Designing a nanobody against a Rickettsia HEAT repeat protein

Target, a HEAT repeat protein from Rickettsia: MIMSEEEYRNQPDVIDLSEWEKTFYYLIYVGHYKDYDDALDILTQNLRNPEELIQVAAVEAIGRLVERFYNIKEDLILPLLFENLKSTSEKINATNLTLVSIVICIPRLERKVYLEYFKKNLKFLSHKKLKIFIDKTLINSLKNEKEKIEFILGFCQNSLNYQEALEICLYFLKKNESTEINSAAFVGLTYIIARFQKIELKAILPFITKYLKHSSIGSDL

Starting nanobody, numbered sequentially like the target: QLQLVESGGGLVQPGGSLRLSCEASGFTFSNYDMGWYRQAPGKQRELVAFISYRGVTLYADSVKGRFTISRDNAKNTVYLQMNSLRPEDTAIYYCAKYSPSPSDPKEPPKIYWGKGTPVTVSS

All structures and binding effects here come from computation rather than measurement.

1. Q: Does the CDR2 mutation R54E disrupt the binder's association with the target? A: Yes, predicted association is severely disrupted. R54 forms salt bridges with target E60 and E67, rests against L97 and hydrogen-bonds to T98 and S101. The mutant cannot be placed reliably, probably because those acidic residues repel glutamate. The starting design remains the current lead.

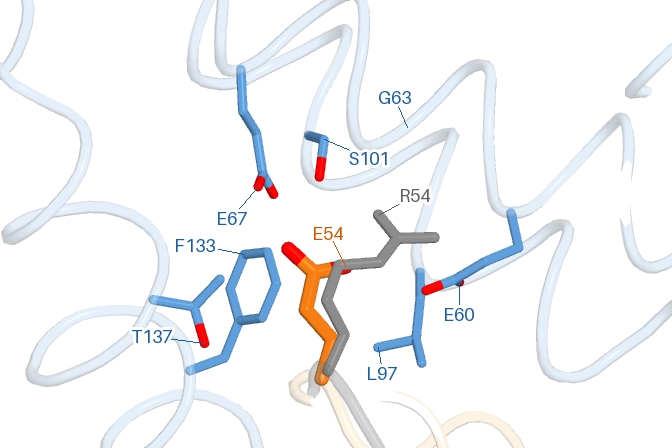
R54E overlaid on the earlier pose, with the old side chain gray, the new one orange and target residues, including E60, E67, L97 and S101, blue. Only one of the repeated predictions is pictured each time, with dashes for its possible hydrogen bonds; the discussion ignores those that don't recur across predictions.

2. Q: Would dropping the F50R and S101G mutant from the panel mean missing a better binder? A: No, it is predicted to bind about the same. In CDR2, R50 keeps phenylalanine's contact with target F24 and adds a salt bridge to E60. In CDR3, the previously unengaged position 101 gains a backbone hydrogen bond to target Y33. However, the pose shifts, and losses such as binder R54's bridge to E60 may cancel the gains. Neither mutation is kept.

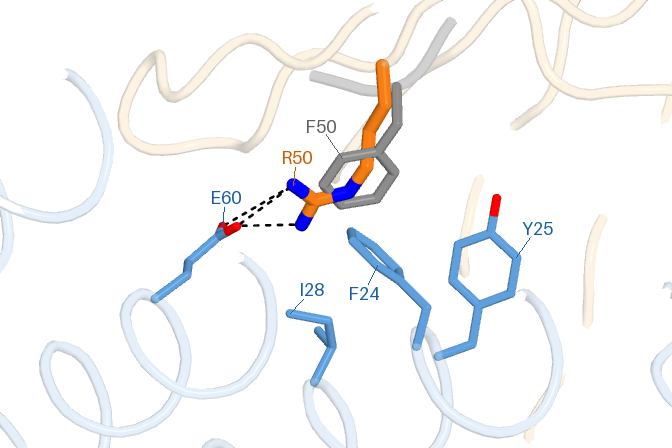
F50R with target F24, Y25, I28 and E60.

3. Q: Gain, loss or no change from P100G with P108V in CDR3? A: Essentially no predicted change. Position 100 trades packing against target Y33 for a backbone hydrogen bond to H32, while neither residue at 108 makes a lasting contact. The current lead stands.

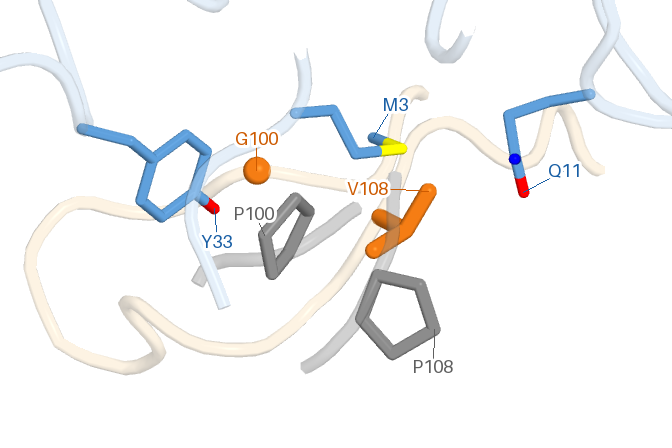
P100G and P108V with target M3, Q11 and Y33.

4. Q: Is V56I in CDR2 likely to make the binder stickier toward the target? A: No, it is predicted to be less sticky. Valine nestles against target E60, A94 and L97, whereas the mutant has no dependable binding mode. The site may lack room for one more carbon, and valine stays.

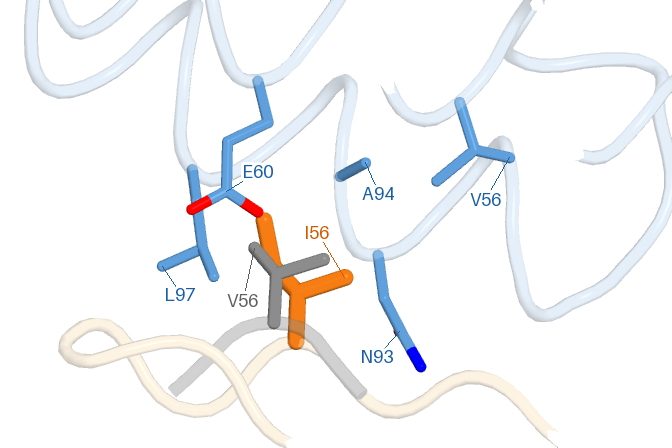
Binder V56I with target V56, E60, N93, A94 and L97.

5. Q: In what direction, if any, would Y53T with P102L move binding? A: Predicted binding stays about where it was. In CDR2, Y53 lies against target R64 and hydrogen-bonds to E67, while threonine only grazes R64. In CDR3, leucine preserves proline's contact with target H32. A new backbone hydrogen bond from binder D104 to target Y33 may compensate for the lost tyrosine. Neither mutation is adopted.

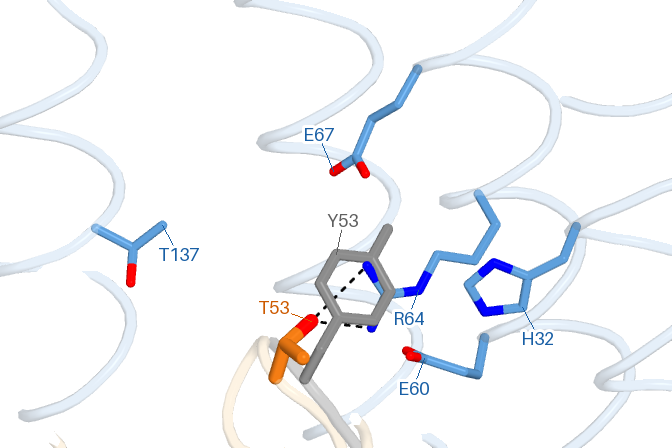
Y53T with target H32, E60, R64 and E67.

6. Q: True or false: L58V with E107D would cost the binder some binding. A: False; it gains predicted binding. In CDR2, valine retains leucine's contacts with target F24 and L53, though in this model it misses target V56. In CDR3, D107 makes a backbone hydrogen bond to target Y33, where glutamate had no stable partner. Framework K64 also gains a salt bridge to target E90. Neither mutation can be credited alone, and both enter the current lead.

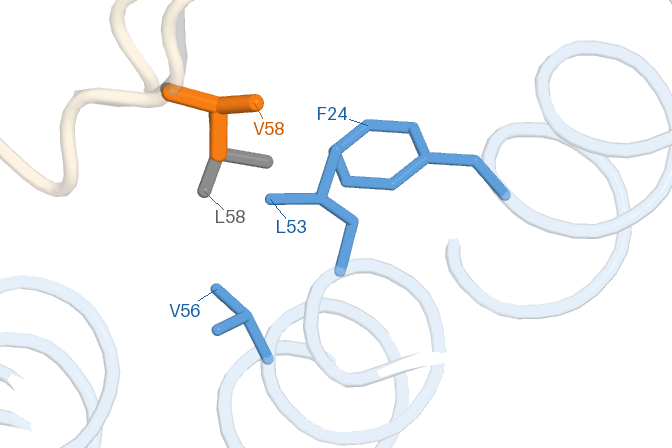
L58V with target F24, L53 and V56.

7. Q: Does P100M in CDR3 disrupt association with the target? A: No, predicted association is promoted. In the current lead, proline touches target H32 and Y33, whereas methionine lies against I28, Y29 and Y33. Its long, flexible, nonpolar side chain probably fits this hydrophobic patch better. P100M is carried forward.

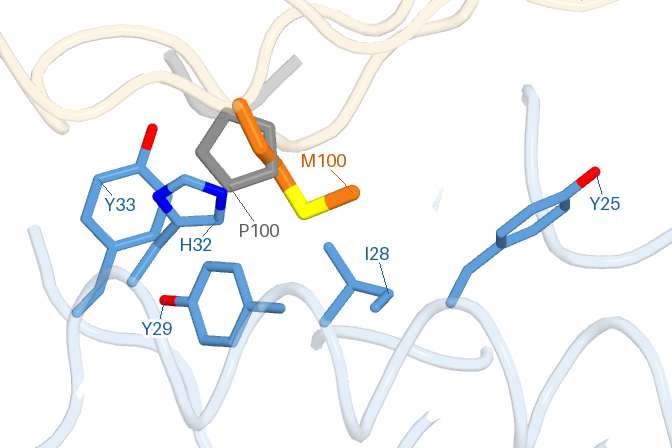
P100M with target I28, Y29, H32 and Y33.

8. Q: If I drop the V56Q and P108Q mutant, do I miss a better binder? A: No, drop it; predicted binding declines sharply. Q56 hydrogen-bonds to target N93 and the A94 backbone but gives up valine's packing against E60 and L97. Q108 loses proline's glancing contacts with target M3 and Q11, and binder S101 loses a backbone hydrogen bond to target Y33. Crowding at binder position 56 would agree with V56I, but either mutation could be responsible.

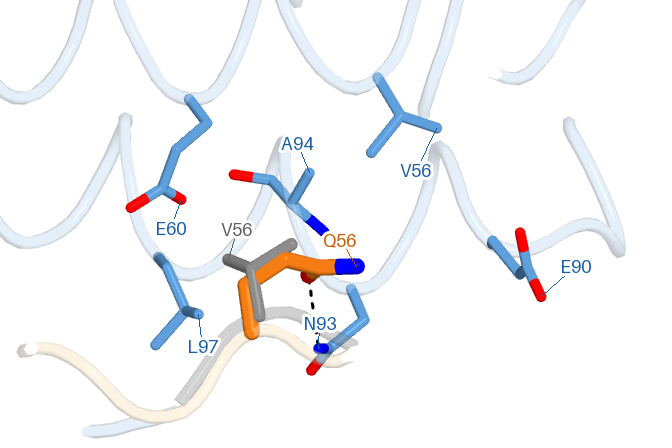
Binder V56Q with target E60, N93, A94 and L97.

9. Q: Gain, loss or no change from V58I with M100P? A: A predicted loss. Isoleucine touches target F24, L53 and V56, as valine now does. Proline exchanges methionine's contacts with target I28, Y29 and Y33 for packing and a backbone hydrogen bond at H32. Given mutant 7, losing methionine is the likelier cause. The current lead is unchanged.

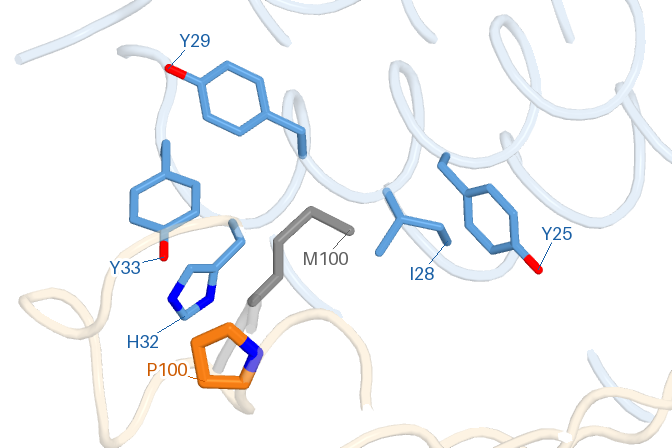
M100P with target I28, Y29, H32 and Y33.

10. Q: Is S52V with Y98I likely to make the binder stickier? A: No, it is expected to be less sticky. In CDR2, valine cannot make serine's hydrogen bond to target E60 and merely brushes E60 and R64. In CDR3, isoleucine still rests against target Y25 but lacks tyrosine's hydrogen bond to it. Contacts also rearrange elsewhere, with binder M100 leaving target I28 and reaching Y8 and V14. Either missing hydroxyl may matter, and both mutations are discarded.

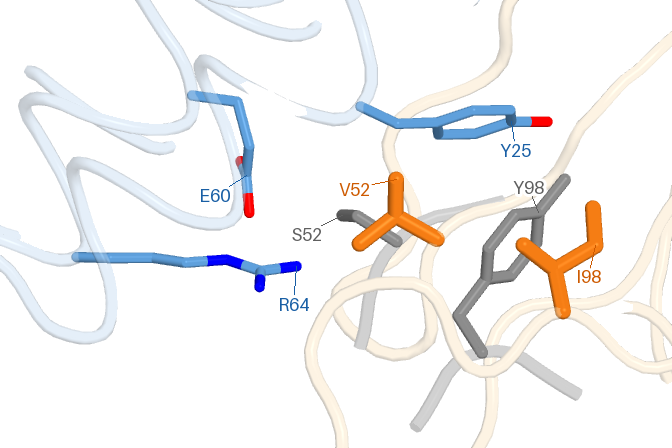
S52V and Y98I with target Y25, E60 and R64.

11. Q: In what direction, if any, would F50W with V56S move binding? A: Upward, according to the prediction. Tryptophan keeps the contact with target F24, and its larger ring also reaches I28. Serine gives up valine's contact with target L97 but stays against E60 and A94 and adds a hydrogen bond to E60. Binder K106 also meets target M1. Either CDR2 mutation could supply the benefit, and both join the current lead.

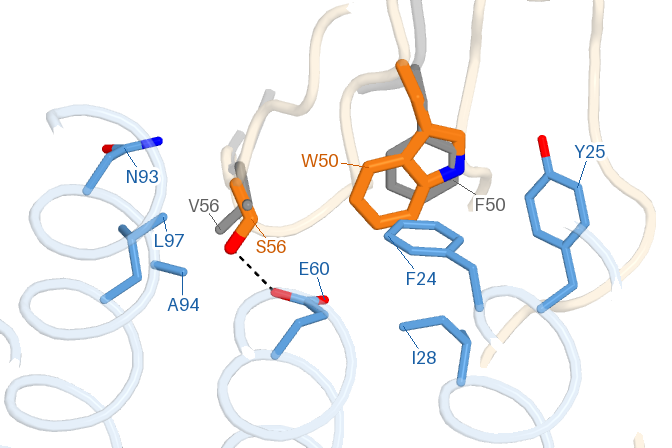
Binder F50W and V56S with target F24, I28, E60, A94 and L97.

12. Q: True or false: S52K would cost the binder some binding. A: True, and the predicted loss is large. Serine hydrogen-bonds to target E60, while the lysine mutant finds no convincing placement. A positive charge might seem to suit E60, but the long side chain probably does not fit. Serine stays.

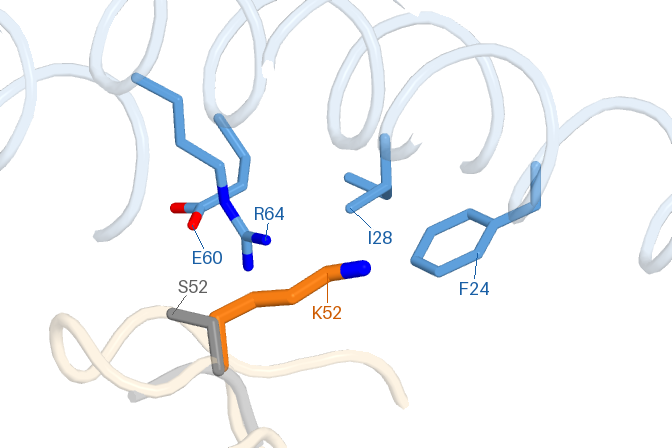
S52K overlaid on the earlier pose, with target F24, I28, E60 and R64.

13. Q: Does R54T with S56V disrupt association? A: Yes, modelled association is disrupted. Arginine's network, including its salt bridges to target E60 and E67, gives way to a backbone hydrogen bond to target K129. Valine touches target A94 but loses serine's hydrogen bond to E60, and binder S52 loses its bond there too. Releasing E60 plausibly explains the decline, though neither mutation is isolated. The current lead holds.

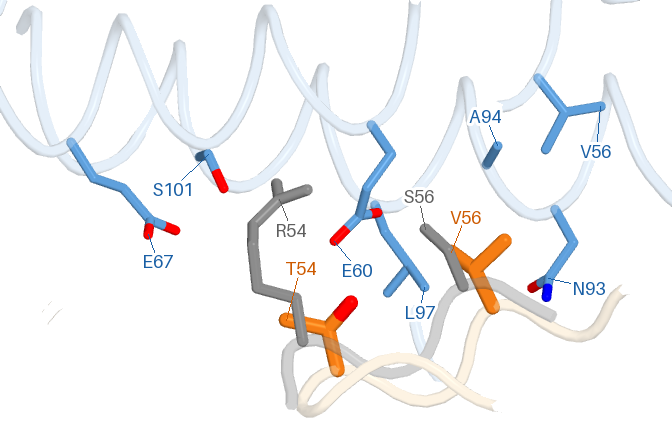
R54T and S56V with target E60, E67, A94, L97 and S101.

14. Q: Would leaving out D33W with S52H mean missing a better binder? A: No, leave it out; predicted binding falls steeply. In the current lead, D33 in CDR1 forms a salt bridge with target R64, and binder S52 hydrogen-bonds to target E60. The mutant's placement is too uncertain to assign contacts. Bulky rings may crowd this polar site, consistent with S52K.

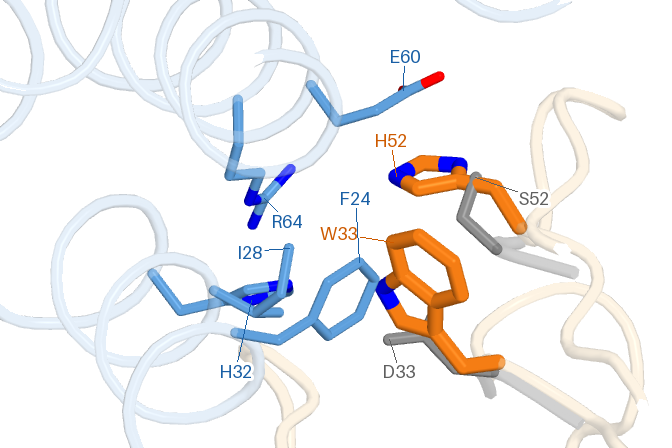
D33W and S52H with target F24, I28, H32, E60 and R64.

The best design overall carries F50W, V56S, L58V, P100M and E107D. It is predicted to bind far better than the start, with a confidently modelled interface.

Final sequence: QLQLVESGGGLVQPGGSLRLSCEASGFTFSNYDMGWYRQAPGKQRELVAWISYRGSTVYADSVKGRFTISRDNAKNTVYLQMNSLRPEDTAIYYCAKYSMSPSDPKDPPKIYWGKGTPVTVSS

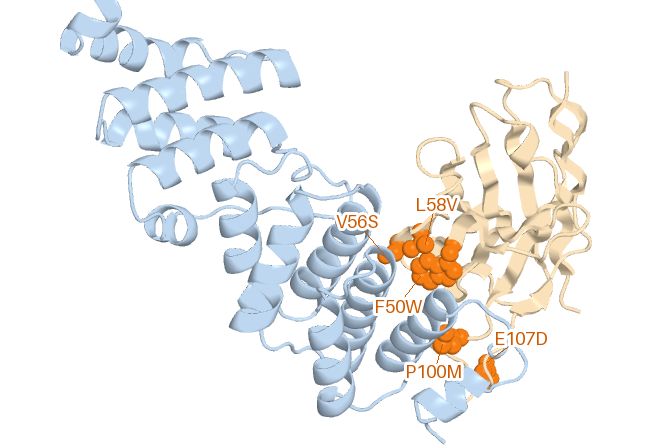
The final complex, with the target pale blue, the binder pale orange and side chains that differ from the start as orange spheres.

The predictions favor a binder that meets the target's charged patch with closely fitted polar side chains. Binder R54 bridges target E60 and E67, the small serines at 52 and 56 hydrogen-bond to E60, and binder D33 pairs with target R64.

On the neighbouring hydrophobic surface, they favor a large aromatic at binder position 50 against target F24 and I28, valine at 58 against target F24, L53 and V56, and tyrosine at 98 against target Y25. These preferences come from paired mutations. Methionine at 100, against target I28, Y29 and Y33, is the only gain shown by a mutation on its own.

They argue against an acidic or short side chain at binder position 54, anything larger than valine at 56, bulk or loss of the hydroxyl at 52, and a return to proline at 100.